Nanobody variants against a DUF2750 domain-containing protein

The target was a DUF2750 domain-containing protein from Bacillota.

Target sequence: MELDLIINSKRRYENFIKRVSESKTVWGLKGEDGWCVCESNEYEDTVVILFWSDEAYARQCAVEEWSHYKPTSIPLEEFMNNWIYGMNEDELLVGVNWNAKLIGLEVEPYDLLKELEETLGK

Starting nanobody, numbered sequentially along the chain: QLQLVESGGGLVQAGGSLRLSCTASGSLYAMGWFRQGPGKEREFVAVIYVLSGRTYYVDSVKGRFTISRDNAKNTLYLQMNSLKSEDTAVYYCAARDISDYNTDYWGKGTRVTVSS

The predicted pose of the binder on its target:
Amino acid sequence: MELDLIINSKRRYENFIKRVSESKTVWGLKGEDGWCVCESNEYEDTVVILFWSDEAYARQCAVEEWSHYKPTSIPLEEFMNNWIYGMNEDELLVGVNWNAKLIGLEVEPYDLLKELEETLGK
Amino acid sequence: QLQLVESGGGLVQAGGSLRLSCTASGSLYAMGWFRQGPGKEREFVAVIYVLSGRTYYVDSVKGRFTISRDNAKNTLYLQMNSLKSEDTAVYYCAARDISDYNTDYWGKGTRVTVSS
């Protein structure tokens, strides 16, 4: 069970990289008071900011306590050129394509940037 | 464009208190206060990172100043207690929008004068 969740989390991470590289669009959840974040499952006193490759993936997570957030698109170029550095300065981890139970990989912003750059041939 | 509107400066006796406010808009991830005293360079006072809630202060104000943010009003505050004459300065609100990482936005400043 737990191993299967880890393997699926890696698949969802890899799918994020592929789909955003093709669509040039990243999706987050935005409310009036900011962007959707949660506590890290792996580290104490660490905040994870969440993104998805598709609007539908983000929307399925906008439930219960997160029901006031709205799927909001971010151009991939803006994400790579601005957001990555801001998230690193804020000492955030990044979770991408987490499922509706909020299970997924937590990665450093610069590691995510490196994989996006490699996929785009940069 | 991000616009910053500061208020709350004034004349106060040493040992007194003052609260500065700064209203901003946009997709911010960092907001803070800087100050410039007479004949000095502008110096960092305090910062709050909006997403993590982390705060940092220059050592000279720790325990006396508190930075906070009202998420509903998108308003930054600096509560300044136990004011000293060396706190006399023009205080500037600063912010950075996460969508525009390489650009810092500054207010025009509000003057705080602490009399002995």

Nothing was measured in the laboratory; all structures and effects on binding are a model's predictions.

The first step, Y29R/Y101S, was classed as strongly reducing predicted affinity. In the starting design, binder Tyr29 lay against target Gly86 and hydrogen-bonded to Glu89, while binder Tyr101 covered target Asn82, Tyr85 and Gly86 and made a backbone hydrogen bond to Asn82. The variant could not be placed reliably on the target. Removing two aromatic rings from one helix probably cost too much contact, and the start remained the working design.

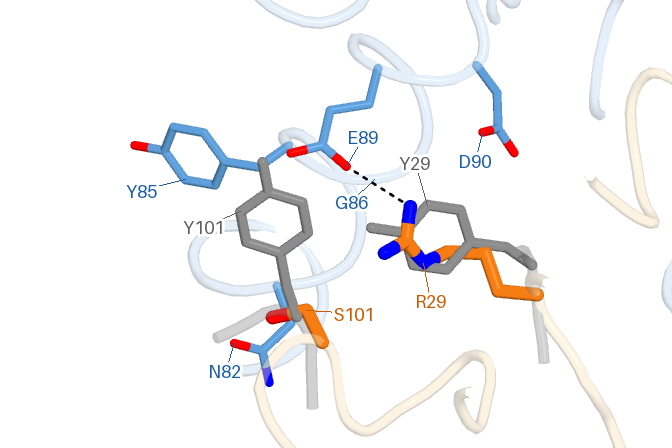
Y29R/Y101S near target Asn82, Tyr85, Gly86 and Glu89, with old side chains gray, new ones orange and target residues blue. Only one of the repeated predictions is pictured each time, with dashes for its possible hydrogen bonds; the text goes by what most predictions agree on, which may be fewer bonds.

Y49H/S99K yielded a binder predicted to grip far less firmly than the working design. Binder Tyr49 had rested on target Glu89 and Asp90, hydrogen-bonding to the former, and binder Ser99 had touched target Glu78 and bonded through its backbone to Asn82. No dependable complex emerged. Histidine may have lacked the reach, or lysine the room, despite the nearby acid.

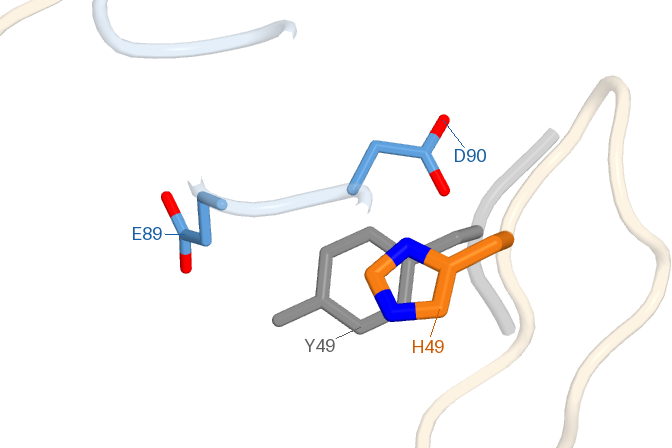
Y49H laid onto the earlier design's pose, beside target Glu89 and Asp90.

Following I98F/S99D, modelled binding was greatly reduced. Binder Ile98 had packed against target Trp83, and the new contacts could not be established. Aspartate at binder position 99 would have put a negative charge beside target Glu78, a plausible penalty, though the two mutations were not separated.

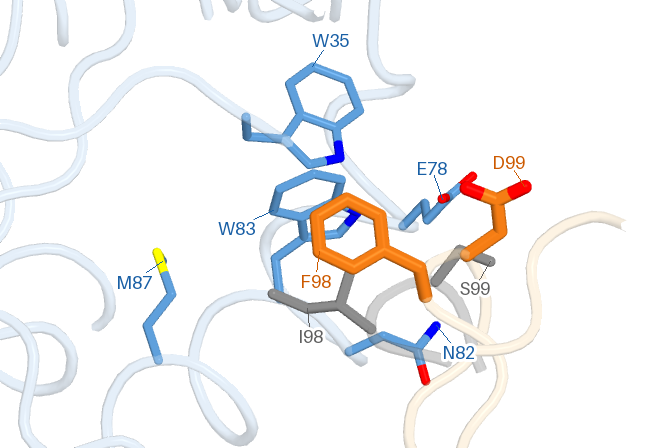
I98F/S99D laid onto the earlier pose, near target Glu78, Asn82, Trp83 and Met87.

In the computational screen, L51Y/I98F was predicted to weaken binding sharply. Binder Leu51 had sat on a hydrophobic patch formed by target Val37 and Leu92. A larger, hydroxyl-bearing ring may have fitted there poorly, but without a trustworthy pose its effect could not be told from that of binder Phe98.

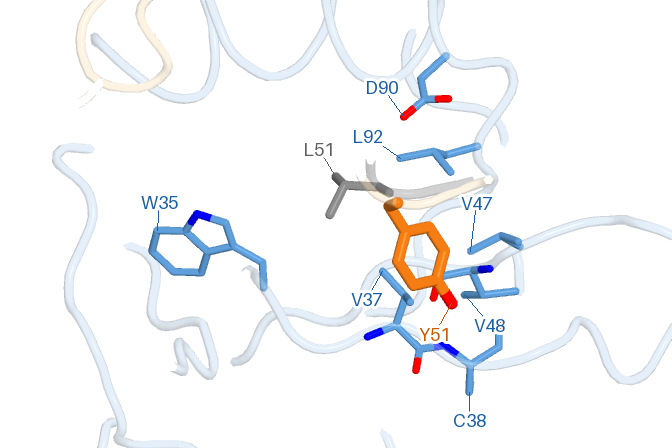
L51Y laid onto the earlier pose, among target Trp35, Val37, Val47 and Leu92.

Checked in silico, R96K/Y101R looked like a large upgrade, and it became the working design. Binder Arg101 kept the backbone hydrogen bond to target Asn82 and the packing against Asn82 and Tyr85, left Gly86, and added a hydrogen bond to the backbone of Asn81. Binder Lys96 only grazed target Glu89, where arginine had formed a salt bridge. Elsewhere, binder Leu51 gained a backbone hydrogen bond to target Asp90. Arginine can lie along a helix and still donate hydrogen bonds from its tip, which may explain the gain, although neither mutation was tested alone.

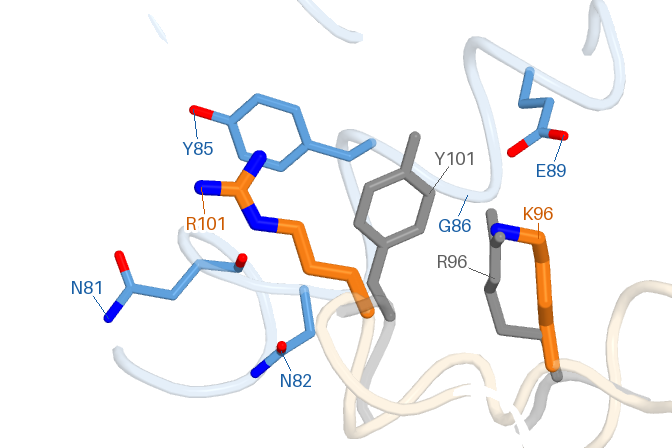
R96K/Y101R with target Asn81, Asn82, Tyr85 and Glu89.

K96H/R101S was classed as a large loss of predicted affinity, with no reliable binding mode. Binder Lys96 had little contact to lose. Serine at 101, however, would be too short to reproduce arginine's packing on target Tyr85 and its reach to Asn81, making it the likelier cause.

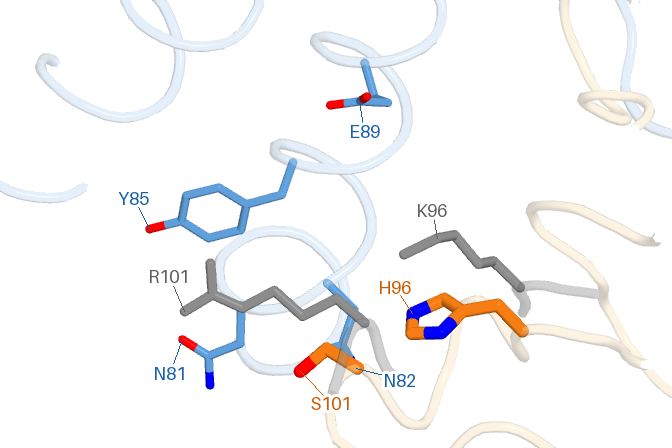
K96H/R101S with target Asn81, Asn82, Tyr85 and Glu89.

S52T/R101P gave a binder expected to hold the target far more loosely, and its placement was uncertain. Binder Ser52 had bonded to target Asp90 through both backbone and side chain, an arrangement that threonine's methyl group might crowd. Proline at binder position 101 removed both the long side chain and the backbone NH, probably disrupting the bonds to target Asn81 and Asn82.

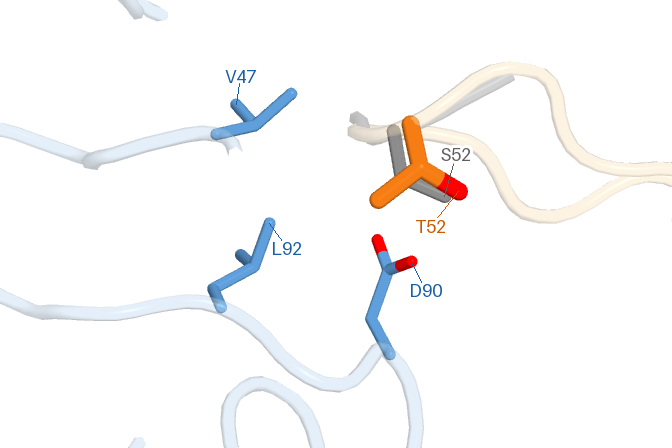
S52T laid onto the earlier pose, near target Val47, Asp90 and Leu92.

Following Y29N/I98F, predicted binding was enhanced, and both mutations were carried into the working design. Binder Phe98 reached target Gly86 and Met87 as well as Trp83, the only partner of the isoleucine. Binder Asn29 stayed on target Gly86 but gave up the packing and hydrogen bond with Glu89. Binder Ser27 gained a hydrogen bond to target Trp35 and packing against Trp35 and Trp83, while binder Leu51 lost its backbone bond to target Asp90. Phe98 had appeared in two poor variants, so its value seemed to depend on context. The smaller residue at 29 may have made room, or the earlier partner mutations may have masked a benefit.

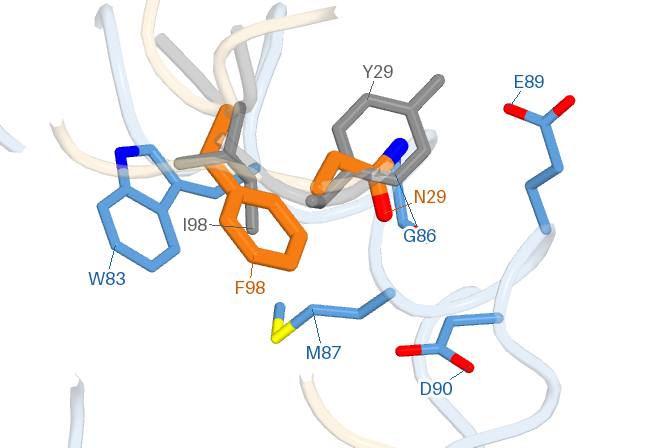
Y29N/I98F with target Trp83, Gly86, Met87 and Glu89.

S27Y/K96R was predicted to weaken binding greatly. Binder Tyr27 left target Trp35 and Trp83 to lie against Lys30 and Gly34 and hydrogen-bond to the backbone of Gly31. Binder Arg96 recovered the salt bridge with target Glu89. These new contacts did not compensate, suggesting that a small residue tucked against the two tryptophans mattered more.

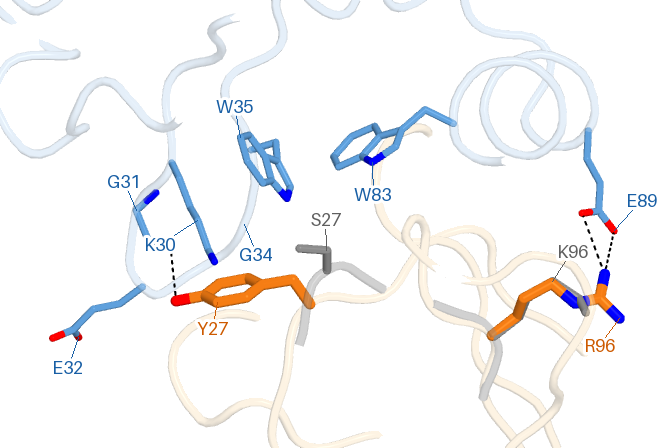
S27Y/K96R with target Lys30, Gly31, Trp35, Trp83 and Glu89.

In silico, Y49N/L51D looked like a severe downgrade and gave no credible complex. Binder Tyr49 had covered target Glu89 and Asp90, and binder Leu51 had contacted target Val37, Ile49 and Leu92. Asparagine offered less packing surface, and burying aspartate's charge against that hydrophobic patch would probably have been costly.

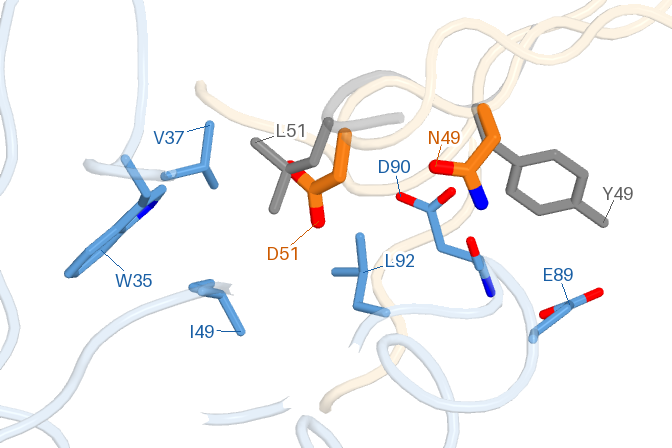
Y49N/L51D laid onto the earlier pose, near target Val37, Ile49, Glu89, Asp90 and Leu92.

Y49N/S99T was classed as strongly affinity-reducing in the prediction, with no settled pose. Losing the binder's Tyr49 ring from target Glu89 and Asp90 was again a possible cause. Threonine's branch could also have disturbed the binder loop where Ser99 met target Glu78 and Asn82.

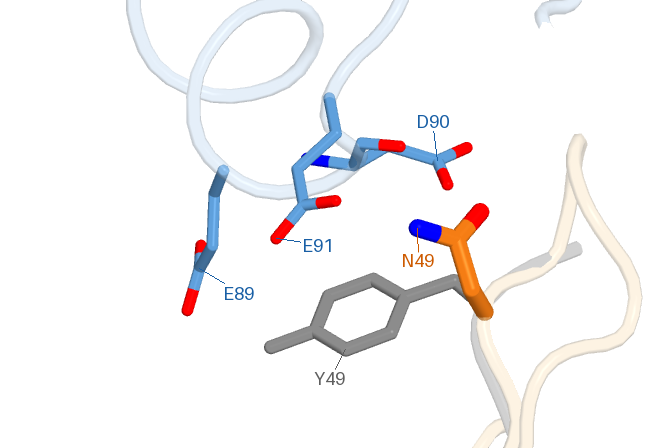
Y49N laid onto the earlier pose, beside target Glu89, Asp90 and Glu91.

F98N/R101Y produced a binder with a much weaker computed grip and no dependable placement. Tyrosine at 101 had been compatible with a defined complex in the starting design. That pointed toward binder position 98, where a small polar amide replaced the ring on target Trp83, Gly86 and Met87, though losing arginine's bond to target Asn81 may have contributed.

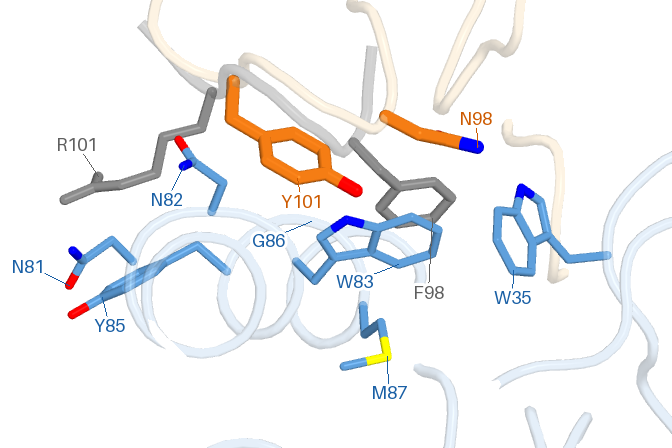
F98N/R101Y laid onto the earlier pose, near target Asn81, Trp83, Tyr85 and Met87.

After L51Y/F98L, modelled binding fell steeply, and the new contacts were unresolved. Tyrosine may again have been too bulky for target Val37, Ile49 and Leu92, while leucine at binder position 98 may have filled less of the surface around target Trp83.

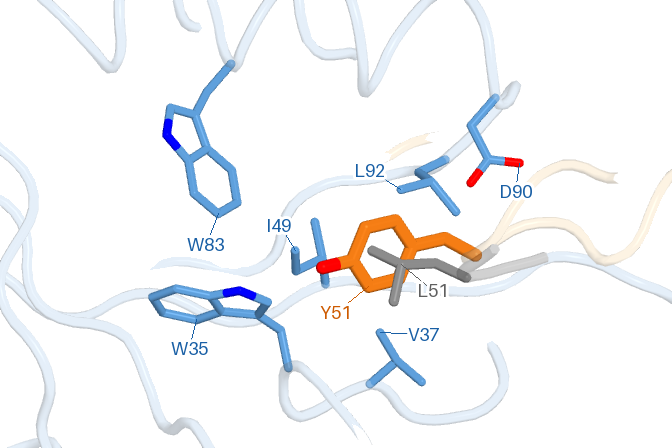
L51Y laid onto the earlier pose, among target Trp35, Val37, Ile49 and Leu92.

The screen predicted that S52T/D100E would weaken binding substantially, and it found no convincing pose. Both mutations were conservative. Binder Asp100 had only brushed target Asn82, so disturbing the bonds from binder Ser52 to target Asp90 was the simpler explanation, although glutamate could have altered its own loop.

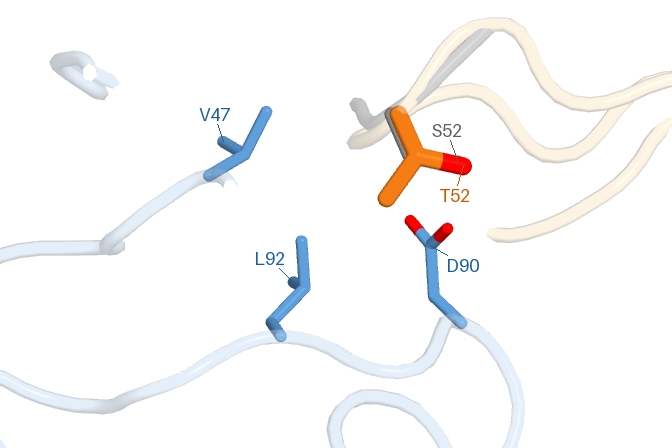
S52T laid onto the earlier pose, with target Val47, Asp90 and Leu92.

Checked computationally, L51M/S99P looked like a large downgrade. Binder Met51 kept leucine's partners and added target Trp35, and binder Pro99 kept the contact with target Glu78 and the backbone bond to Asn82. These local contacts did not explain the result. Elsewhere, binder Ser27 came off target Trp83 and binder Arg101 lost its backbone bond to target Asn82, hinting that the damage spread beyond the mutated positions.

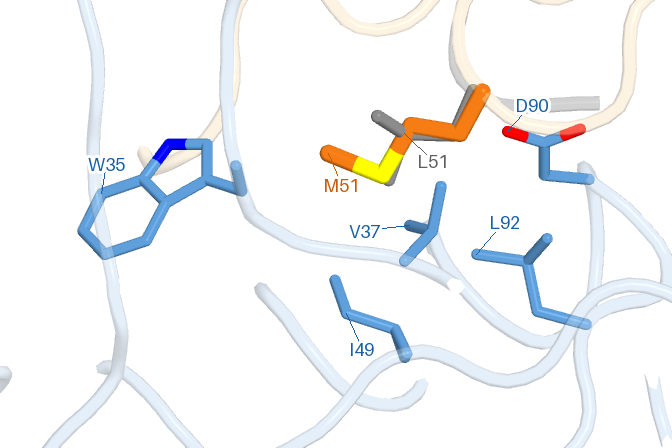
L51M with target Trp35, Val37, Ile49 and Leu92.

N29P/R101Q was classed as greatly lowering predicted affinity, and the nanobody shifted on the target. Binder Pro29 touched target Asn82 and Trp83 in addition to Gly86, but binder Gln101 held no stable contact. Binder Val50 now met target Trp83, and binder Leu51 packed against target Trp35 with a hydrogen bond between their backbones, while binder Ser27 lost both tryptophans. The new arrangement apparently could not replace what Ser27 and Arg101 had supplied.

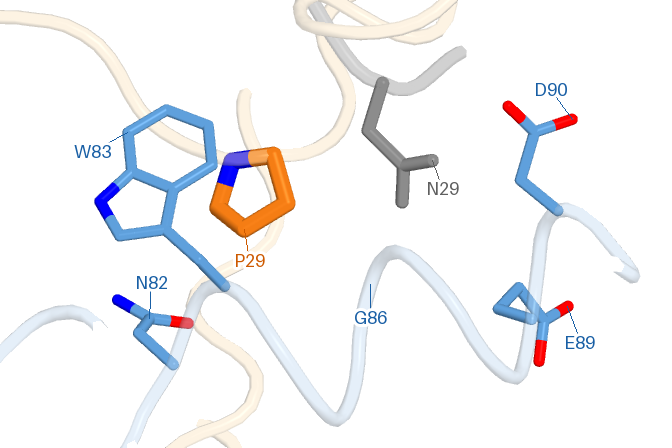
N29P with target Asn82, Trp83, Gly86 and Glu89.

The best design of the series carried Y29N/R96K/I98F/Y101R. It ranked far above the start, and its interface was predicted with confidence.

Final sequence: QLQLVESGGGLVQAGGSLRLSCTASGSLNAMGWFRQGPGKEREFVAVIYVLSGRTYYVDSVKGRFTISRDNAKNTLYLQMNSLKSEDTAVYYCAAKDFSDRNTDYWGKGTRVTVSS

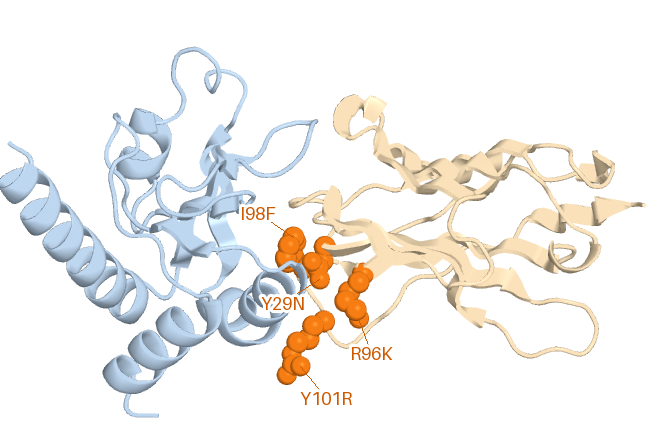
The whole final complex, with the target pale blue, the binder pale orange and side chains that differ from the start as orange spheres.

The predictions favored a binder that covered the target's helical surface from Glu78 to Asp90 and the hydrophobic residues beside it. The preferred combination had Phe98 on target Trp83, Gly86 and Met87, and Arg101 along target Asn82 and Tyr85, reaching the backbone of Asn81. These arrived with a compact Asn29 and with Lys96, respectively, so the credit belonged to the pairs. A salt bridge from binder position 96 to target Glu89 was dispensable.

Around that core, the predictions favored an aliphatic Leu51 on target Val37, Ile49 and Leu92, and an aromatic Tyr49 over target Glu89 and Asp90. Small serines suited binder position 27 against target Trp35 and Trp83, position 52 at target Asp90, and position 99 at target Glu78 and Asn82. Binder Arg54 formed a salt bridge with target Glu91 and binder Asn71 touched target Asp33, but neither was varied.

The predictions disfavored variants with bulk at binder position 27, a smaller residue at 49, tyrosine, aspartate or methionine at 51, threonine at 52, or replacements for Phe98, Ser99 or Arg101. Each of these warnings rested on paired mutations, so they apply only tentatively to single residues.